# Side-chain changes in a nanobody modelled against ribosomal protein bS20

The target was the small ribosomal subunit protein bS20 from Planctomycetota.

Target sequence: MAHTKSALKRHRQSEKRNLRNRIAKSSVKSQIKKTLAAIEAGDLAMAKEAFRLATQQLDKAAKNRTIHPNEASRRKSRIARRIAALKK

Starting nanobody (VHH), numbered sequentially along the chain: QVQLVESGGGLVQAGDSLTLSCAASGRTSSIVSMGWFRQHPGKEREFVASIHVILNFAYYADSVKGRFTISRDDVKNMVYLQMNSLKPEDTAVYYCAARLRRRGGSLRLGDYYWGQGTQVTVSS

The two are predicted to dock like this:
């Protein structure tokens, strides 16, 4: 009985965590898509603001272990290079 | 190729609302984004808000997020900036800007078409 109550609690916490991670991953993915669209439009100001927000979400997702920190770093680096290419 | 005309600026009190309008004419079918910038006295122009014309999503500077809303009328080629809960810090000349689709393969960074600007003054 004691083990069953503990297992139920862990399962509920795991389900909450899984949902939170899916929402966070979807939000990050959507923000990155918008950042790339701003870059394709050549709109430097929009791209810089979109990238700033994407960076915040990527850093938070990495801190919360929603995504691997190396993935967050790679995505930020790739986008930063594309924005730098828009500058001159 | 594109002309932008701002309107709606004026003198208001802190806490008031104001709507800026920007009319685009000329080669408007080439516009890929439209937005608003502002210039405080003695400072460079800073980004306020921008909307992607085709995908219809918008970004805002942190200082105006939650208070300002950018919107567009596709048929009239109009862009609006609804400014709520205005603060004295919002006092600036507001410029409409448009980014056109690339022509001739050459694209200069930060190459916006600009309106003449409209003054917004918020007194405390």
């Amino acid at each position: 009985m004691a083990h069953t109550k503990s297992a139920l609690k862990r399962h509920r916490q795991s389900e909450k965590r899984n949902l939170r991670n899916r929402i966070a991953k979807s939000s990050v993915k959507s923000q990155i898509k918008k950042t790339l669209a701003a870059i394709e439009a050549g709109d430097l100001a929009m791209a810089k603001e979109a990238f700033r927000l994407a960076t915040q979400q990527l850093d938070k997702a990495a801190k919360n272990r929603t995504i691997h920190p190396n993935e967050a770093s790679r995505r930020k680096s790739r986008i930063a290079r594309r924005i730098a290419a828009l500058k001159k | 190729q594109v002309q932008l005309v701002e309107s709606g600026g004026g003198l208001v009190q802190a806490g008031d609302s104001l709507t800026l309008s920007c009319a685009a004419s000329g080669r408007t079918s080439s516009i890929v984004s439209m937005g608003w910038f502002r210039q405080h006295p003695g400072k460079e122009r800073e980004f306020v808000a921008s909307i992607h014309v085709i995908l219809n999503f918008a970004y805002y500077a942190d200082s105006v997020k939650g208070r300002f809303t950018i919107s567009r009328d596709d048929v009239k080629n109009m862009v609006y900036l609804q400014m709520n809960s205005l603060k004295p810090e919002d006092t600036a000349v507001y410029y409409c800007a448009a980014r056109l689709r690339r022509r001739g393969g050459s694209l200069r960074l930060g190459d916006y078409y600009w309106g003449q600007g409209t003054q917004v003054t918020v007194s405390s």

All structures and outcomes below were computed by a structure prediction model, and none has been tested experimentally.

(1) The L55T variant ranked far lower than the starting design, which served as the baseline. Leu55, in the binder's CDR2, had only grazed target Ala37, yet with threonine there the model could not place the nanobody with confidence. So light a contact does not explain the size of the loss. Threonine is shorter, more polar and branched next to the backbone, and it may have altered the shape of the loop.

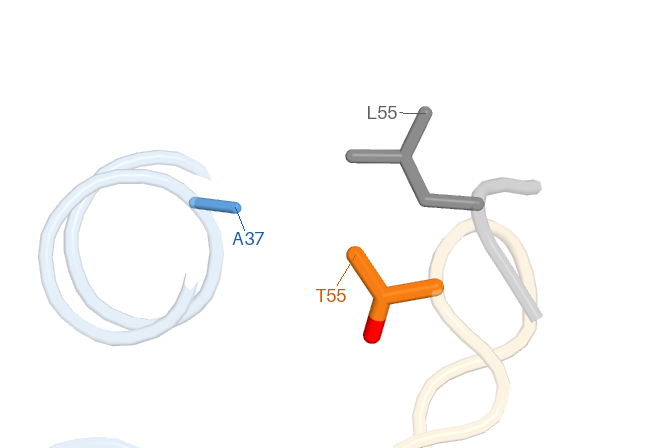
The L55T change beside target Ala37, with the old side chain in gray, the new one in orange and the target in blue. These views use one predicted model apiece and draw its polar contacts as dashes; some don't hold up in repeat predictions, and the text doesn't count them.

(2) F57Y/Y59L was far inferior by the score. In the baseline, CDR2 residue Phe57 lay against target Lys34, Ala37 and Met46. Its neighbour Tyr59 hydrogen-bonded to target Gln31 and packed against Gln31, Lys34, Met46, Glu49, Ala50 and Leu53. The variant gave no reliable binding pose. It added a hydroxyl to a ring in largely nonpolar contact and removed both the ring and the hydroxyl at position 59. Either change could have been responsible.

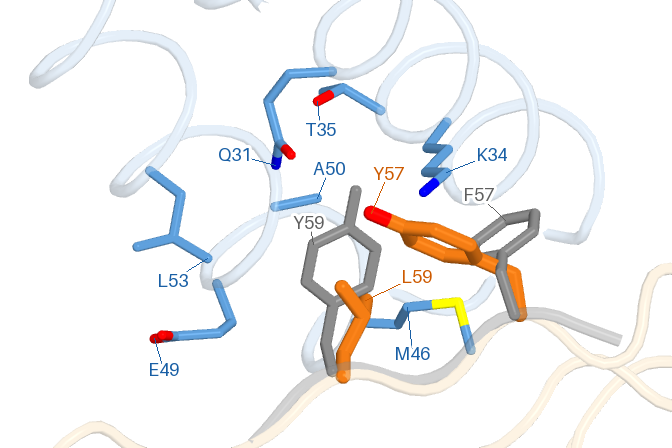
F57Y/Y59L laid onto the earlier design's pose, with target Gln31, Lys34, Thr35, Met46, Glu49, Ala50 and Leu53.

(3) With V32Y/L55W, the design ranked far below the baseline. Val32 in CDR1 had rested on target Ala41, and Leu55 had been at the margin of target Ala37. Both became large aromatics, and the predicted placement became uncertain. Alanines on a helix offer a shallow surface that may not accommodate such rings, although the two changes were not separated.

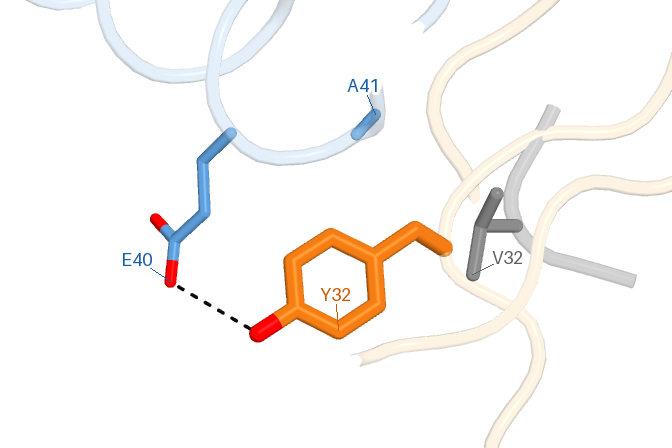
The V32Y change near target Glu40 and Ala41.

(4) I51F/F57E also proved far inferior by the score. CDR2 residue Ile51 had made only marginal contact with target Met46, whereas Phe57 had covered Lys34, Ala37 and Met46. No dependable pose emerged for the variant. Glutamate could in principle pair with target Lys34, but it would also bring a charge to the nonpolar side chains of Ala37 and Met46. The bulkier residue at position 51 may equally have disturbed the base of the loop.

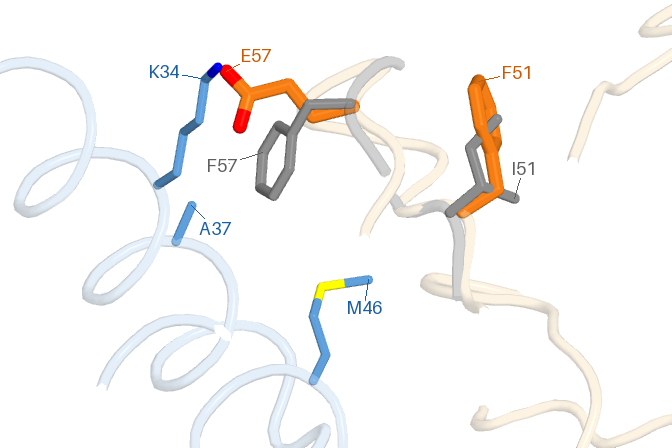
I51F/F57E laid onto the earlier design's pose, with target Lys34, Ala37 and Met46.

(5) The single change I54R lowered the ranking sharply. Ile54 in CDR2 had no persistent contact with the target, but the arginine variant could not be positioned confidently. The contacts offer no explanation. Isoleucine may have supported the loop's conformation, or an added positive charge may have been unfavourable near a target already rich in lysine and arginine.

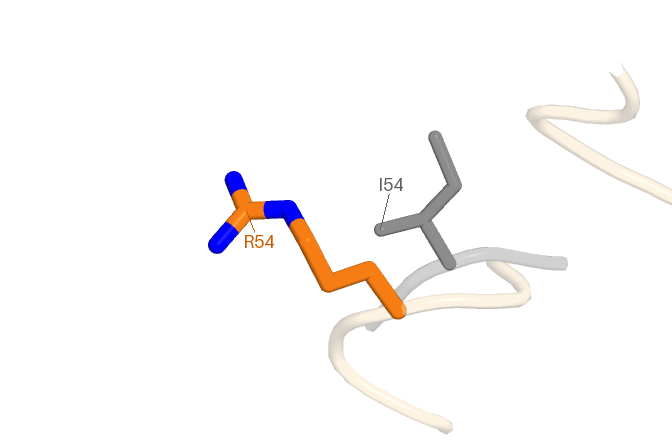
The I54R change, with no target residue close enough to be drawn.

(6) Y59W ranked far lower than the baseline. Binder Tyr59 had reached across the target from Gln31 and Lys34 to Met46, Glu49, Ala50 and Leu53, and with tryptophan the model no longer settled on a pose. Tryptophan is aromatic and can donate a hydrogen bond, but it is wider and carries its donor in a different place. The site therefore appeared to need the particular shape of tyrosine, and perhaps its hydrogen bond to target Gln31.

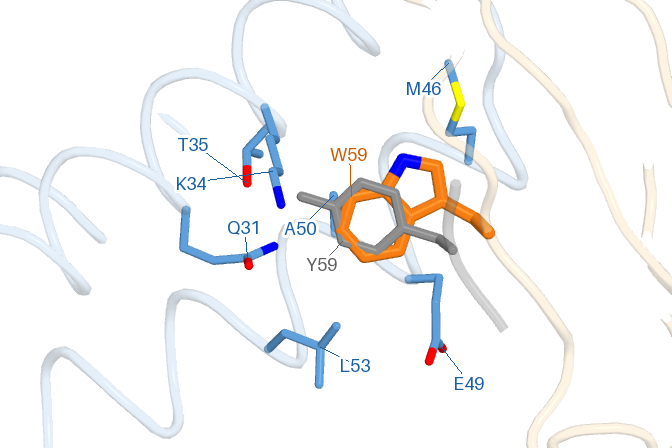
The Y59W change among target Gln31, Lys34, Thr35, Met46, Glu49, Ala50 and Leu53.

(7) By the score, H52P was far inferior. His52 in CDR2 had packed against target Ala37 and Met46, and the proline variant had no well-defined placement. Losing the flat imidazole ring probably removed packing against this nonpolar patch. Proline also restricts the backbone and lacks an amide hydrogen, which could have distorted the loop.

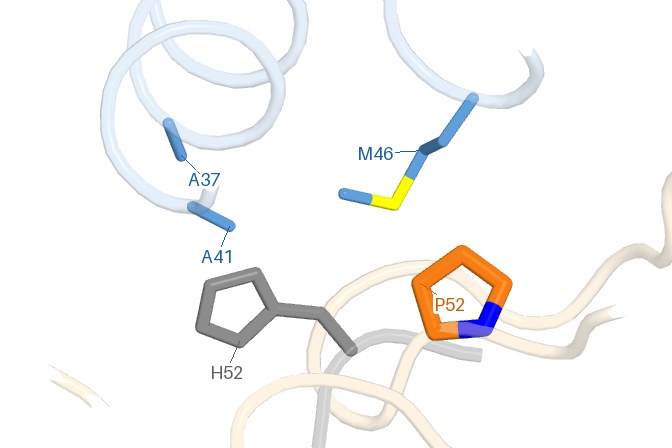
The H52P change near target Ala37, Ala41 and Met46.

(8) R99K ranked far higher and became the new baseline. Arg99 in CDR3 had touched target Gly42 and hydrogen-bonded to its backbone. Lys99 kept both interactions and also packed against target Asp43. These target residues form a short loop between helices. The slimmer lysine may have fitted that loop better than the broad guanidinium group of arginine, while keeping a positive charge near the aspartate. The predicted contacts did not include a salt bridge between them.

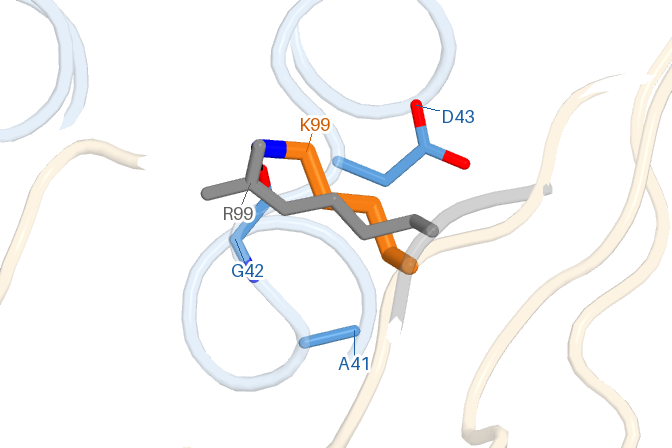
The R99K change beside target Ala41, Gly42 and Asp43.

(9) L109M, made on the R99K baseline, ranked about level with it and was not carried forward. Leu109 in CDR3 had packed against Leu86 and Lys87 near the target's C-terminus. Met109 lay against target Leu44 instead. One largely hydrophobic contact seems to have been traded for another of similar value, suggesting some latitude at this edge of the interface.

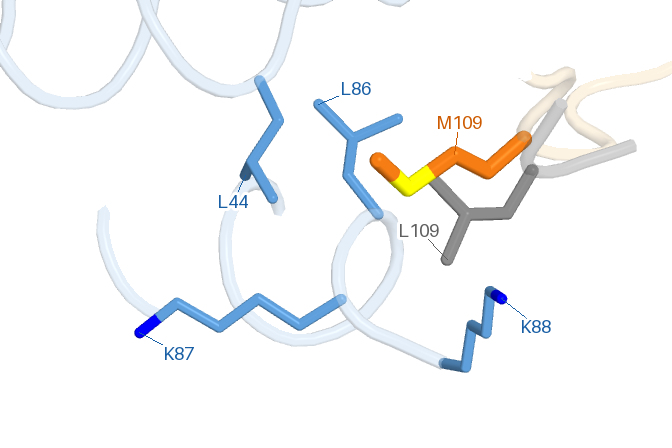
The L109M change with target Leu44, Leu86, Lys87 and Lys88.

(10) S33T/G104V was superior by the score, and both changes joined R99K in the baseline. Ser33 in CDR1 had packed against target Asp43 and hydrogen-bonded to it. Thr33 did the same and also reached target Met46, while binder His52 lost its own contact with that methionine. Threonine retains the hydroxyl and adds a methyl group, which suits a spot where an aspartate adjoins a nonpolar side chain. Position 104 in CDR3 made no lasting target contact as either glycine or valine. The contacts thus pointed toward Thr33, but valine could have helped by stiffening CDR3, and neither change was tested alone.

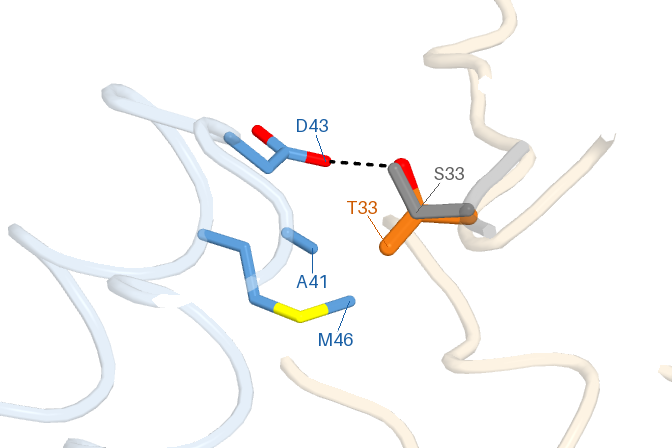
The S33T change beside target Ala41, Asp43 and Met46.

(11) H52N ranked far lower than the R99K/S33T/G104V baseline. By this stage binder His52 packed only against target Ala37, yet replacing it left the complex without a trustworthy pose. Asparagine can mimic some of the hydrogen bonding of histidine and does not constrain the backbone as proline does. That both replacements fared poorly suggested that the ring itself mattered, for packing on the target or for organizing CDR2.

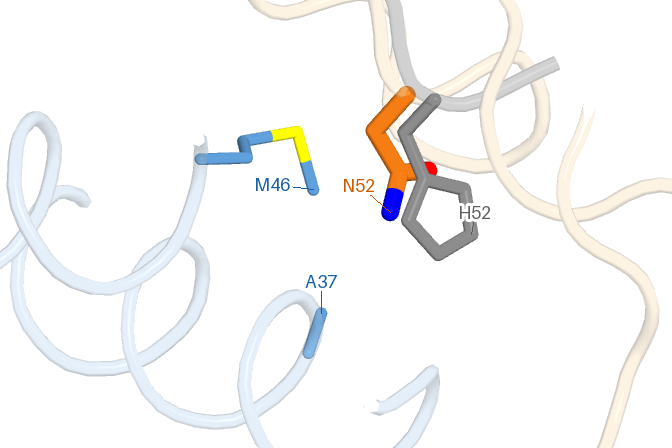
The H52N change near target Ala37 and Met46.

(12) The Y59G variant was far inferior to the baseline by the score. Glycine removed the whole side chain of binder Tyr59, which had supplied the hydrogen bond to target Gln31 and the broad packing around Met46, Ala50 and Leu53. The model found no convincing arrangement of the two chains. Since both deleting and enlarging the ring had caused large losses, tyrosine appeared to be closely matched to this surface.

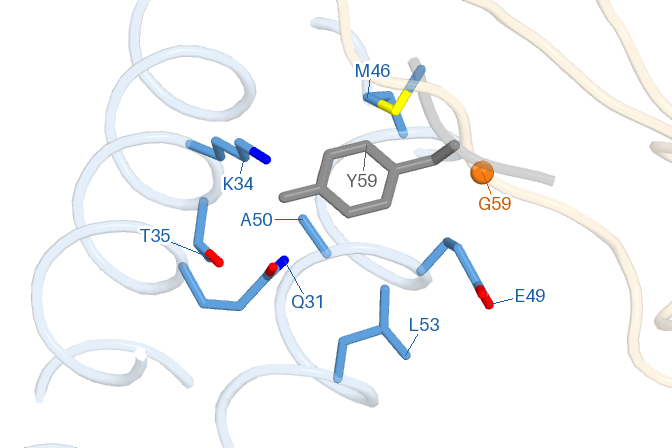
The Y59G change among target Gln31, Lys34, Thr35, Met46, Glu49, Ala50 and Leu53.

(13) Y59R/Y112Q fell far below the baseline in the ranking. Tyr59 had held its usual contacts, while Tyr112 in CDR3 had packed against target Asp43 and hydrogen-bonded to both Asp43 and the backbone of Ala45. With both tyrosines replaced, the pose was unresolved. Arginine might have paired with target Glu49, but it is a poor substitute for a ring on a partly nonpolar surface, and glutamine lacks the reach and rigidity of tyrosine. Because other changes at position 59 had been damaging alone, the result did not establish the importance of Tyr112.

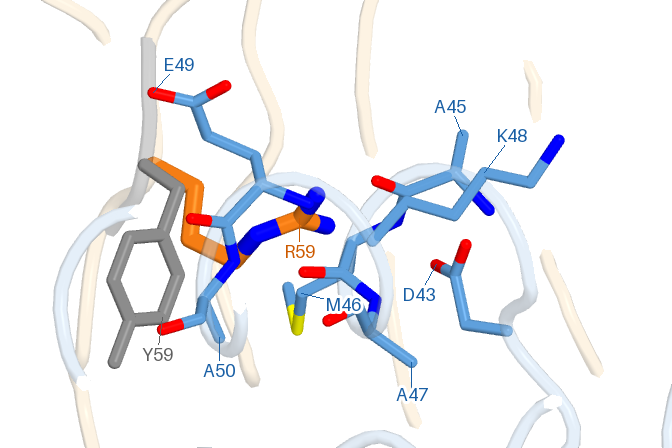
The Y59R change, with the variant laid onto the earlier design's pose, and target Asp43, Ala45, Met46, Ala47, Lys48, Glu49 and Ala50.

(14) Combining H52N/L55T gave a design far inferior by the score. Binder His52 had rested on target Ala37 and Leu55 had brushed the same residue. With smaller polar side chains at both positions, the nanobody was not reliably placed. Each change had already ranked far lower alone, and there was no sign that one compensated for the other.

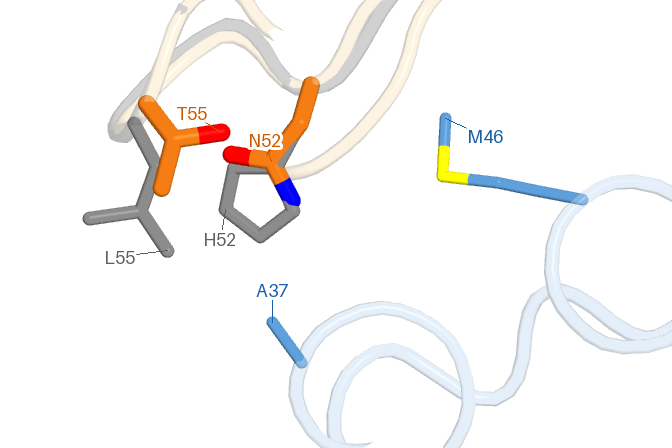
H52N/L55T laid onto the earlier design's pose, with target Ala37 and Met46.

(15) H52N/I54R likewise ranked far lower. The variant gave up the histidine ring that had met target Ala37 and added a charge at binder position 54, which had made no regular target contact. Its pose was again indeterminate. The outcome agreed with those of the single changes and could not be assigned to either one.

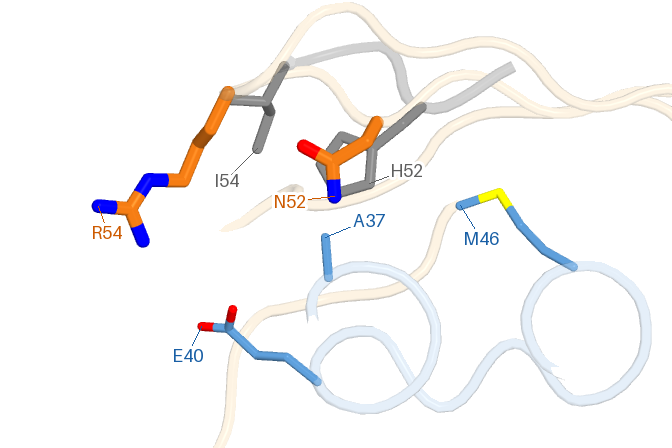
H52N/I54R with target Ala37, Glu40 and Met46.

(16) L55T, now made on the R99K/S33T/G104V baseline, was far inferior by the score. As in the starting design, binder Leu55 only skimmed target Ala37, and threonine left the model unsure of the binding pose. The gains in CDR1 and CDR3 had not made this change tolerable. A role for leucine in shaping CDR2 remained plausible but unproven.

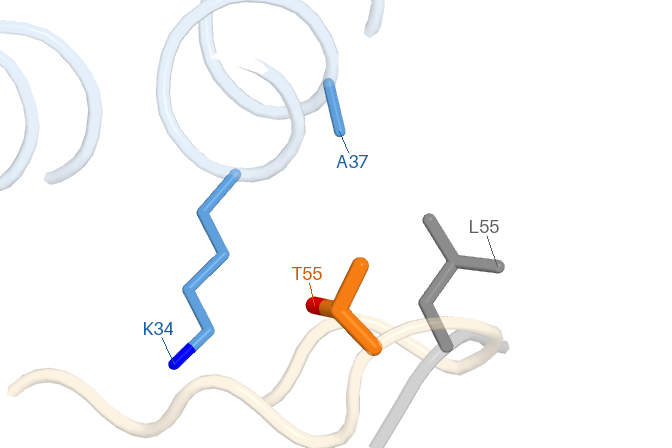
The L55T change near target Lys34 and Ala37.

The best design overall was variant 10, carrying S33T/R99K/G104V. It ranked far higher than the starting design, and its interface was predicted with moderate confidence.

Final sequence: QVQLVESGGGLVQAGDSLTLSCAASGRTSSIVTMGWFRQHPGKEREFVASIHVILNFAYYADSVKGRFTISRDDVKNMVYLQMNSLKPEDTAVYYCAAKLRRRVGSLRLGDYYWGQGTQVTVSS

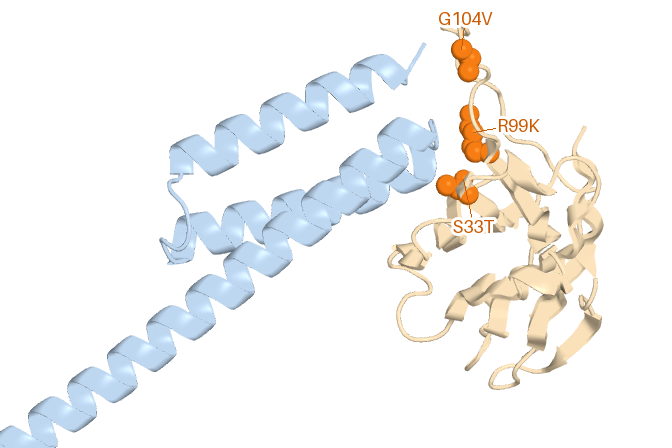
The whole final complex, with the target in pale blue, the binder in pale orange and the side chains that differ from the start as orange spheres.

The predictions favoured a binder that covered the helical surface around target Ala37 and Met46 with rings and offered hydrogen-bond donors to the Gly42–Asp43 loop. On the helices, they favoured tyrosine at binder position 59, spanning target Gln31 to Leu53, and histidine at position 52 against Ala37. Phe57 lay on the same patch, although it was changed only in pairs. At the loop, lysine was clearly preferred to arginine at position 99. Threonine at position 33, introduced together with Val104, bridged target Asp43 and Met46, and Tyr112 hydrogen-bonded to Asp43 and the Ala45 backbone.

At the periphery, binder Val32 met target Ala41, and either leucine or methionine served at position 109. The framework contributed Phe37 and Phe47 against target Ala45, along with salt bridges from Asp62 to target Arg52 and from Lys65 to target Glu49. Each of these charged binder residues also lay near a like charge, and none of the framework positions was varied.

The predictions argued against replacing Tyr59 or His52, and against a charged residue at position 54 or a small polar one at position 55, even though those two positions had little or no target contact. Every variant that altered CDR2 ranked far lower. What they favoured was leaving that loop intact and making small changes that preserved existing hydrogen bonds while adding packing around target Asp43 and Met46.